# Editing a nanobody against ApaG

The target was ApaG, a protein from the bacterial family Alteromonadaceae, and the sequence used may represent just one domain of it. The binding site lay mainly on beta strands, with neighbouring loops and a little helix at its margins. The binder was a nanobody of 112 residues.

Target sequence: MDNVDVEVKIDIQVETGYLEQHSVEEEQQYAFYYSIRIENLSDMPLQILRRYWLITDGDGDTKEVEGEGVIGKQPRLGPNQHFEYTSSAVIPTEVGVMQGSYTLSDDQGQLYQAEIPAFRLAKPSALH

Starting nanobody: EVQLVESGGGLVQAGGSLRLSCVASGIRLRLYELAWYRQPPGNERDWVATIHFDETFYADSVKGRFTVSRDNAKNTLYLQMNSLEPEDTATYYCWDENNSIWGQGTLVTVSS

Predicted complex (target, then binder):
């Protein structure tokens, strides 16, 4: 008997930027925004339940963040629907990397993971 | 280390007002997505209000009665609660979405 593979397709696009006026550089608090667009390319509705972030700073130290929802919400995305949000991160170095995943559920309660590809956080002057 | 400490809870008559405070250390509140949750006796935590930058959001049950705000100079998040009802009785928690950190909670009791 052949297994039927269920394919979950989620498109994730990320934009970032440095928040100079919100940073406290003399206290090593470098603030960045990240804006995420999540699109459900699957043939079934999926609900975003949880998020996970691994944040690595310029010294190689890591911080993990995990919680329910995104920005206080658990959006349910039908096929070809998207959700956009902006949030922020503070790291102790002028550069860093974020990566992670979302946990999604279908209407039957089956769980799936959507990986968020690594993206860089960088103060513009630190790119020189 | 990030810490959030709530205060301002207490006993109040129905129709009264209270202002809750959440003092933060280890972070600058202005940068973070912050929320108030409440846990009524014997029930699960319910979302109450959220603030991120200058944008605010409220649960339907508290719209028009509660106001979330922050004072960046004091690194303090506030919840102004007006027209309190017995159903507002709960332990109120401050929540930092970005670091996944809860405060210890402050109890609000609204008597009829």

Every structure and binding outcome here came from computation, and none from experiment. Residues are numbered sequentially along each chain, without an antibody numbering scheme.

At the start, all three of the nanobody's binding loops touched the target. CDR1 spread across target residues including His22, Ile71 and Val90, CDR2 met Leu19, His22 and Ser87, and CDR3 reached Arg51, Lys63, Glu66 and Ser88. A script chose the replacements, and each trial was built on and compared with the best design so far, called the reference.

Trial 1. With tyrosine in place of Glu97 in CDR3, the nanobody was predicted to bind much more strongly. The glutamate had formed a salt bridge with the target's Arg51. Tyrosine hydrogen-bonded to Arg51 and Trp53 and lay against Arg51, Val65 and Gly67. Elsewhere in the binder, Glu33 took over the salt bridge and Trp95 met the target's Gly67. A ring with a polar tip probably suited this partly polar, partly greasy patch, especially as the arginine still had a charged partner. This design became the reference.

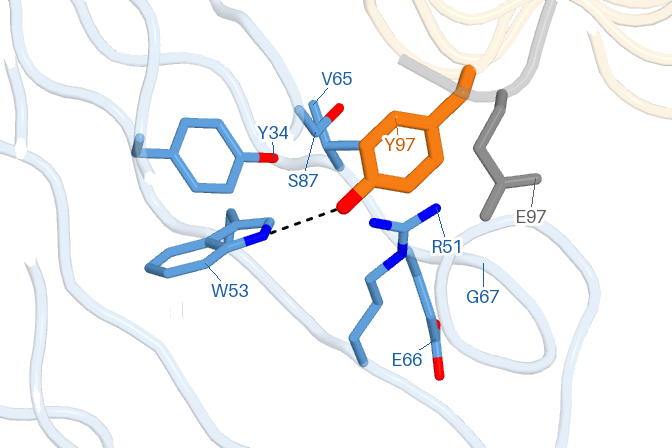
Tyrosine in place of Glu97 near the target's Arg51, Trp53, Val65 and Gly67, with the old side chain in gray, the new one in orange and target residues in blue. Each close-up shows one of several predicted models, with close polar atoms joined by dashes; the text counts only contacts that most of the models share.

Trial 2. The binder with lysine in place of Arg30 in CDR1 and valine in place of Phe53 in CDR2 was expected to bind far less avidly than the reference. Arg30 had rested on the target's His22, which lysine only grazed. Phe53 had covered Leu19 and His22, whereas valine made no lasting contact. The binder's Tyr97 gained packing against the target's Trp53, but Trp95 left Gly67. Losing the large ring was a plausible cause, though the two replacements were not tested separately. Neither was kept.

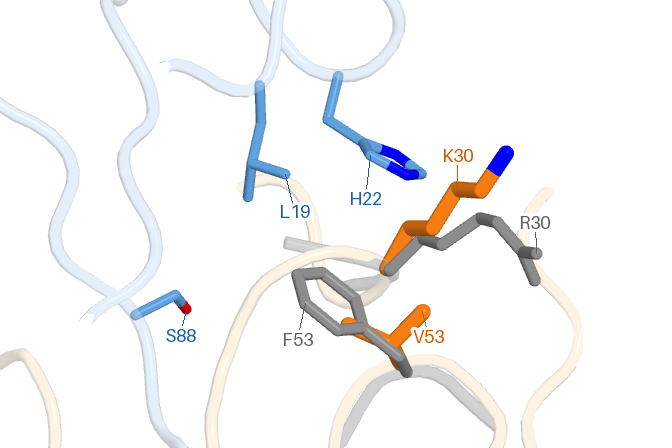
Lysine in place of Arg30 and valine in place of Phe53, with the target's Leu19, His22 and Ser88.

Trial 3. Valine in place of His52 in CDR2 boosted predicted binding. Histidine had touched the target's Ser87 and hydrogen-bonded to Ser88, and valine kept only the Ser87 contact. Its neighbours gained, however: the binder's Thr50 formed a hydrogen bond to the backbone of the target's Ile71, and Phe53 reached the target's Tyr33 and Ser87. The smaller side chain may have let the loop settle more snugly. Val52 joined the reference.

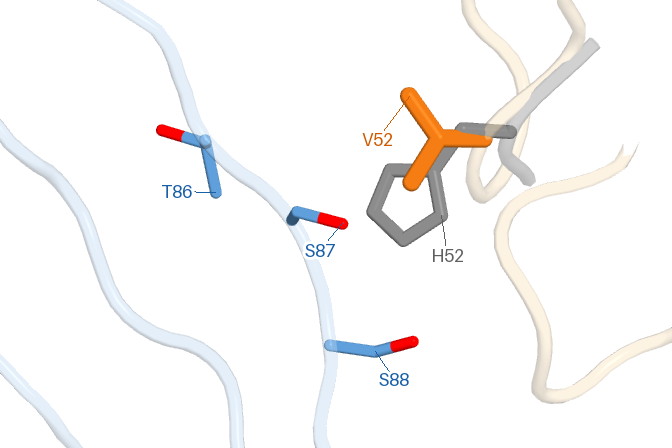
Valine in place of His52, beside the target's Thr86, Ser87 and Ser88.

Trial 4. The mutant with isoleucine in place of Val52 and leucine in place of Phe57, both in CDR2, was predicted to bind less avidly than the reference. Isoleucine still touched the target's Ser87, and leucine lay on Ile71 and Lys73 as phenylalanine had. These unchanged partners did not explain the decline, and neither replacement could be singled out. Both were dropped.

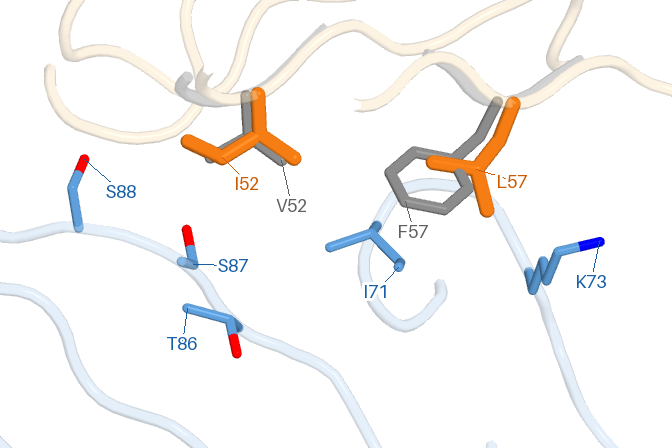
Isoleucine in place of Val52 and leucine in place of Phe57, with the target's Ile71, Lys73 and Thr86 to Ser88.

Trial 5. The sequence containing glycine in place of Glu33 in CDR1 bound far more loosely in the prediction. Glu33 had done three jobs on the target, forming a salt bridge with Arg51, a hydrogen bond with Ser87 and a contact with Ile71. The variant could not be placed on the target with confidence. Glycine has no side chain to do any of this work, which probably accounted for the loss. Glu33 stayed.

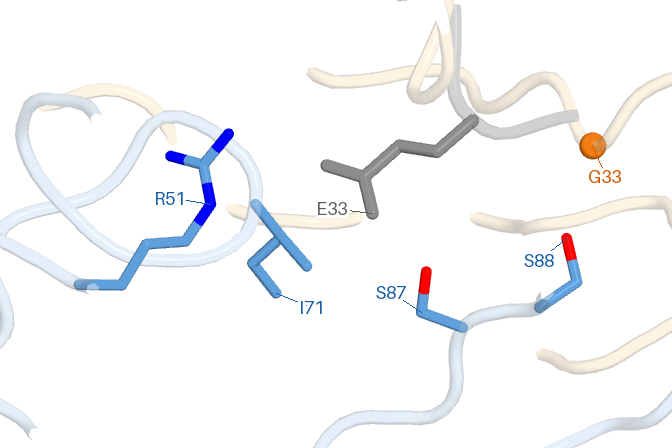
Glycine in place of Glu33, with the target's Arg51, Ile71, Ser87 and Ser88.

Trial 6. Introduced together, glycine in place of Phe53 in CDR2 and isoleucine in place of Ser100 in CDR3 were a large setback for predicted binding. Phe53 had spanned the target's Leu19, Tyr33, Ser87 and Ser88, while Ser100 only brushed Glu64, Val65 and Glu66. No reliable binding arrangement emerged for the variant. As in trial 2, removing the ring was the likelier cause, but a second replacement again prevented a firm assignment. The reference was unchanged.

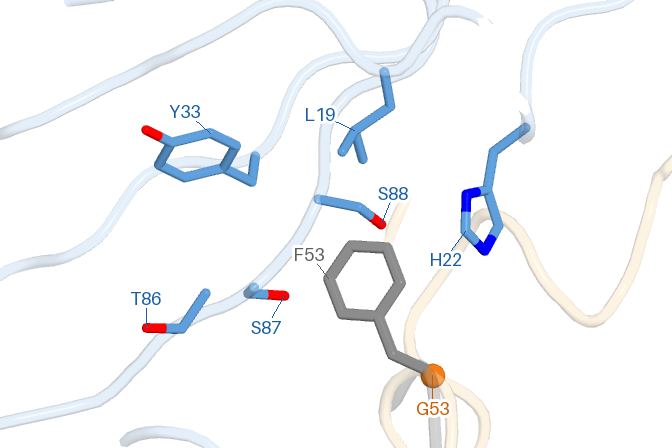
Glycine in place of Phe53, with the variant laid onto the earlier design's pose near the target's Leu19, His22, Tyr33 and Thr86 to Ser88.

Trial 7. Given tyrosine in place of Ser100 in CDR3, the nanobody was predicted to bind less strongly. Where serine had skimmed the target, tyrosine lay against Glu66. Two hydrogen bonds disappeared, though, one from the binder's Tyr97 to the target's Trp53 and one from Asn98 to the target's Ser88. A bulky residue here may have nudged the rest of the loop out of position. Ser100 was retained.

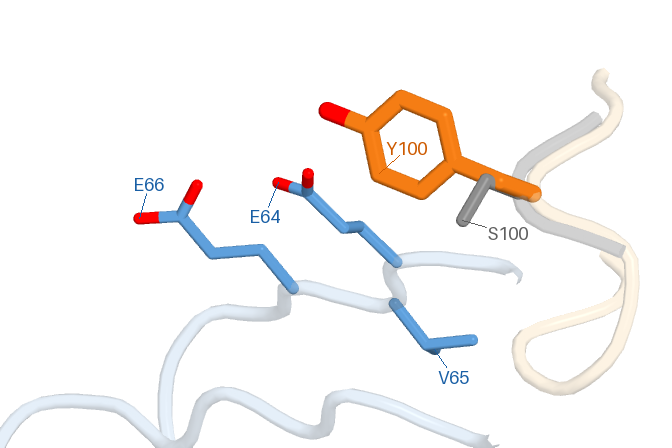
Tyrosine in place of Ser100, alongside the target's Glu64, Val65 and Glu66.

Trial 8. The binder with phenylalanine in place of Val52 in CDR2 was expected to bind much less avidly than the reference. The ring touched the target's Thr86, Ser87 and Ser88, where valine had touched only Ser87. Yet the binder's Trp47 lost the target's Lys73, Thr50 lost its bond to the Ile71 backbone, and Phe53 lost Leu19. Together with the histidine and isoleucine variants, this suggested a tight space in which extra bulk displaced the neighbours. Val52 remained.

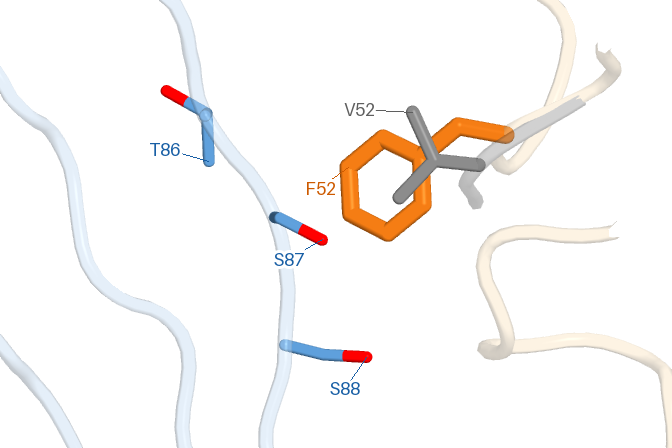
Phenylalanine in place of Val52, with the target's Thr86, Ser87 and Ser88.

Trial 9. Tyrosine in place of Glu33 in CDR1 sharply reduced predicted binding. The variant had no dependable modelled position, so nothing could be seen to replace the glutamate's contacts with the target's Arg51, Ile71 and Ser87. Tyrosine can pack and hydrogen-bond, but it is bulky and uncharged. Since glycine had also fared badly, the likely common factor was the missing negative charge beside Arg51. The replacement was discarded.

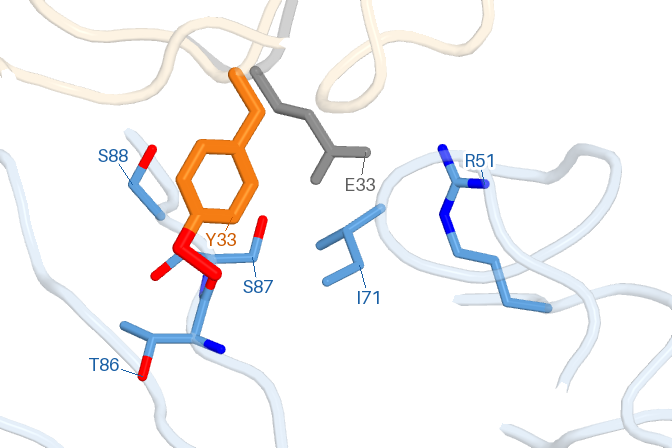
Tyrosine in place of the binder's Glu33, with the target's Arg51, Ile71 and Thr86 to Ser88.

Trial 10. The mutant with isoleucine in place of Thr50 in CDR2 was predicted to bind far less avidly than the reference. Threonine had both nestled against the target's Ile71 and hydrogen-bonded to its backbone. The variant gave no trustworthy complex. Isoleucine shares threonine's branched shape but is larger and has no hydroxyl, so it probably fitted poorly against a polar backbone group. Thr50 stayed.

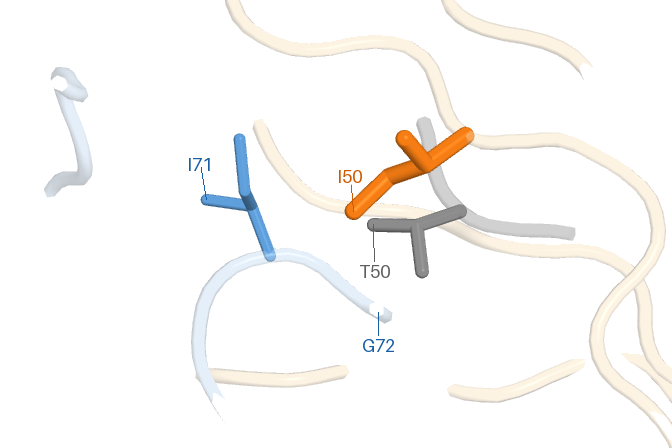
Isoleucine in place of Thr50, next to the target's Ile71 and Gly72.

Trial 11. The sequence containing asparagine in place of Thr50 bound much more loosely in the model. Here too, the variant's position on the target was uncertain. Asparagine can form hydrogen bonds, but its reach and shape differ from those of threonine, which had met the target's Ile71 with both packing and a hydrogen bond. The two trials suggested that this spot needed a compact side chain offering both. The reference kept its threonine.

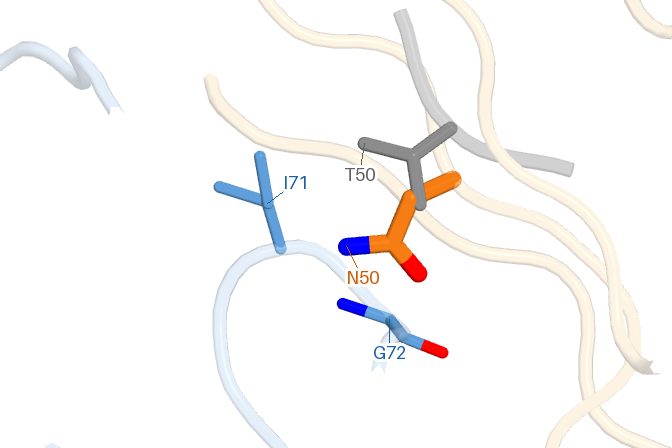
Asparagine in place of Thr50, next to the target's Ile71 and Gly72.

Trial 12. Introduced at the base of CDR3, asparagine in place of Trp95 was a major setback for predicted binding. Tryptophan had made only glancing contact with the target's Glu66, yet the variant could not be confidently positioned. So light a contact did not explain the result. The large ring may instead have supported the binder's own loop. Trp95 was kept.

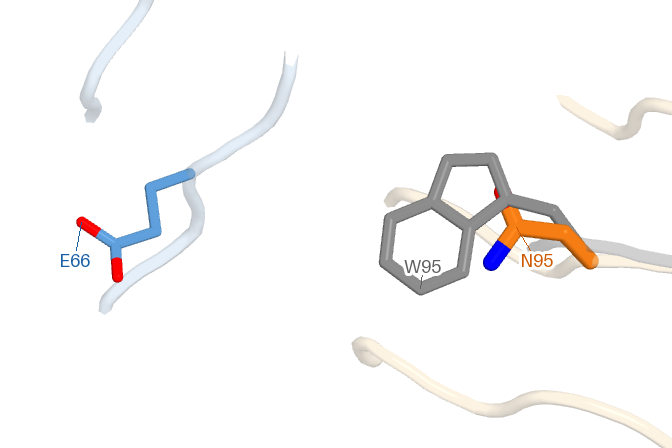
Asparagine in place of Trp95, near the target's Glu66.

Trial 13. With proline in place of Asn98 in CDR3, the nanobody was predicted to bind less strongly. Asn98 had hydrogen-bonded through its own backbone to the target's Lys63, and also to the backbone and side chain of Ser88. Proline merely skimmed Lys63 and Val65, and the binder's Thr50 lost its bond to the Ile71 backbone. The rigid ring apparently gave up polar contacts without supplying useful packing in exchange. It was not carried forward.

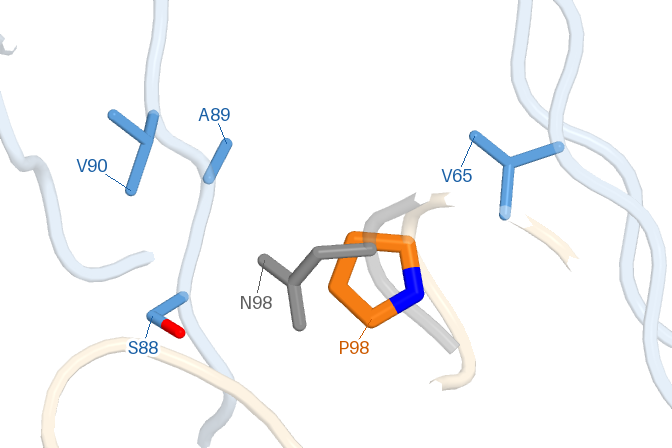
Proline in place of Asn98, with the target's Val65, Ser88, Ala89 and Val90.

Trial 14. The binder with arginine in place of Asn99 in CDR3 was expected to bind less avidly than the reference. Asparagine had lightly touched the target's Lys63, while arginine made an equally faint contact with Val90. Next door, the binder's Asn98 lost a hydrogen bond to the target's Ser88. The long, positive side chain may have been unwelcome near a lysine, though the contacts offered little evidence. Asn99 remained.

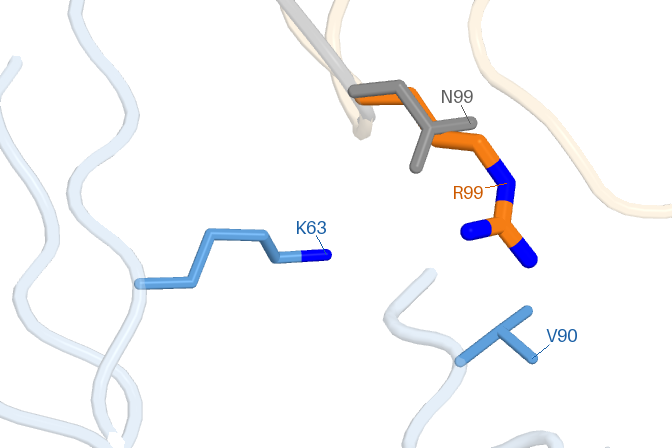
Arginine in place of Asn99, with the target's Lys63 and Val90.

Trial 15. Lysine in place of Asn98 in CDR3 reduced predicted binding. It gave up asparagine's bond to the target's Lys63, but hydrogen-bonded to Tyr34, Ser87 and the Ser88 backbone and lay against Tyr34 and Val65. The binder's Tyr97 lost its hydrogen bond to the target's Trp53. The new contacts did not explain the decline, although tucking a positive charge into the interface without an acidic partner may have been costly. Lysine was set aside.

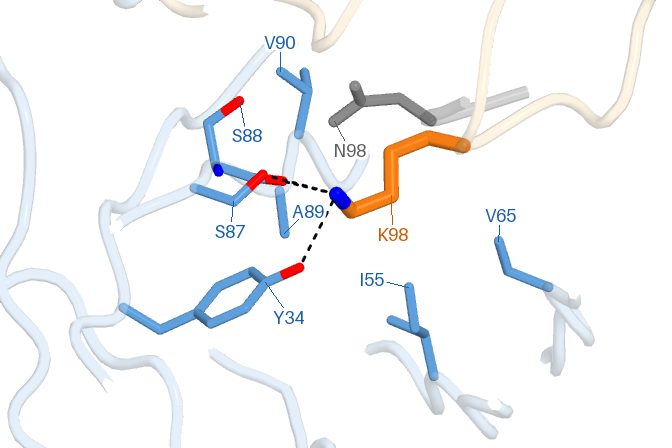
Lysine in place of Asn98, among the target's Tyr34, Ile55, Val65 and Ser87 to Val90.

Trial 16. The mutant with methionine in place of Asn98 was predicted to bind more avidly than the reference. It traded asparagine's hydrogen bonds to the target's Lys63 and Ser88 for packing against Ile55 and Ala89. The bond from Tyr97 to the target's Trp53 vanished here too, so that loss alone was unlikely to explain the lysine result. A flexible, uncharged chain probably reached a greasy patch that asparagine, proline and lysine had not used. Met98 entered the reference.

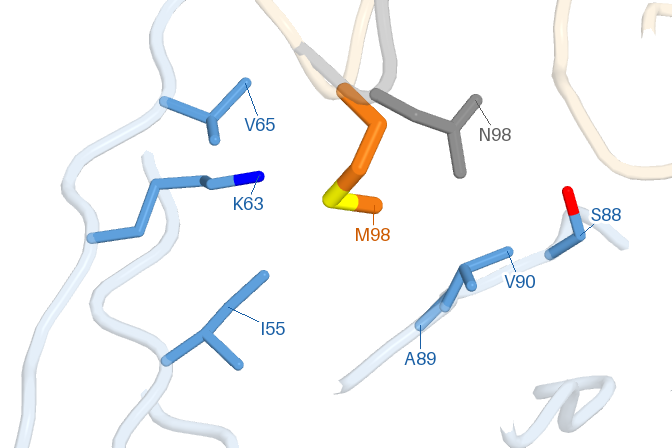
Methionine in place of Asn98, among the target's Ile55, Lys63, Val65 and Ser88 to Val90.

Trial 17. The sequence containing glutamate in place of Arg30 and alanine in place of Leu31, both in CDR1, bound more tightly in the prediction. Glutamate still rested on the target's His22 but lacked arginine's hydrogen bond to its backbone. Alanine kept the main-chain bond to Ser88 while losing leucine's contacts with His22 and Val90. The binder's Arg28 also lost its salt bridge with the target's Glu27. These losses did not explain the gain, and neither replacement could be credited alone. Both were kept.

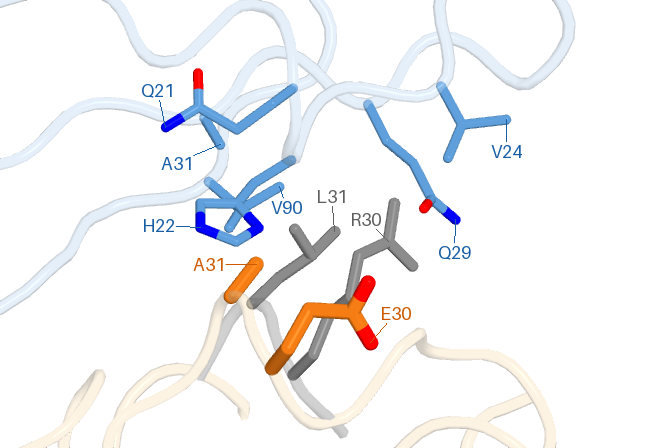
Glutamate in place of Arg30 and alanine in place of Leu31, with the target's Gln21, His22, Val24, Gln29, Ala31 and Val90.

That last design was the best overall. It carried Glu30, Ala31, Val52, Tyr97 and Met98, had a confidently modelled interface, and was predicted to bind far more strongly than the starting nanobody.

Final nanobody: EVQLVESGGGLVQAGGSLRLSCVASGIRLEAYELAWYRQPPGNERDWVATIVFDETFYADSVKGRFTVSRDNAKNTLYLQMNSLEPEDTATYYCWDYMNSIWGQGTLVTVSS

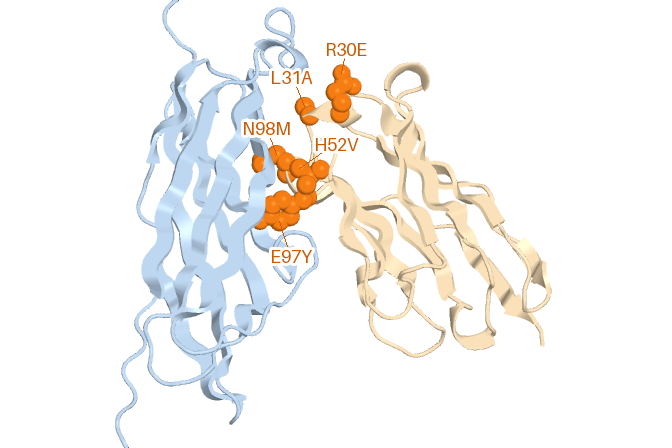
The final complex, with the target in pale blue, the binder in pale orange and the side chains that differ from the start as orange spheres.

For this target, the predictions favored two complementary binder residues around its Arg51: a glutamate at position 33 to pair with the charge, and a tyrosine at 97 to hydrogen-bond to it while covering Trp53, Val65 and Gly67. Beside them, position 98 did best with a flexible hydrophobic side chain that reached the target's Ile55 and Ala89.

In CDR2, they favored threonine at 50 against the target's Ile71 and a small hydrophobic residue at 52 against Ser87. Phenylalanine at 53, spread from the target's Leu19 to Ser88, and at 57, on Ile71 and Lys73, also looked worth keeping, though both were changed only in pairs. Glu30 and Ala31 were likewise supported only as a pair.

The predictions argued against removing the charge at binder position 33, swapping threonine at 50 for isoleucine or asparagine, crowding 52 or 100 with a ring, or placing proline or lysine at 98 or arginine at 99. They also favored keeping Trp95, despite how little of the target it touched.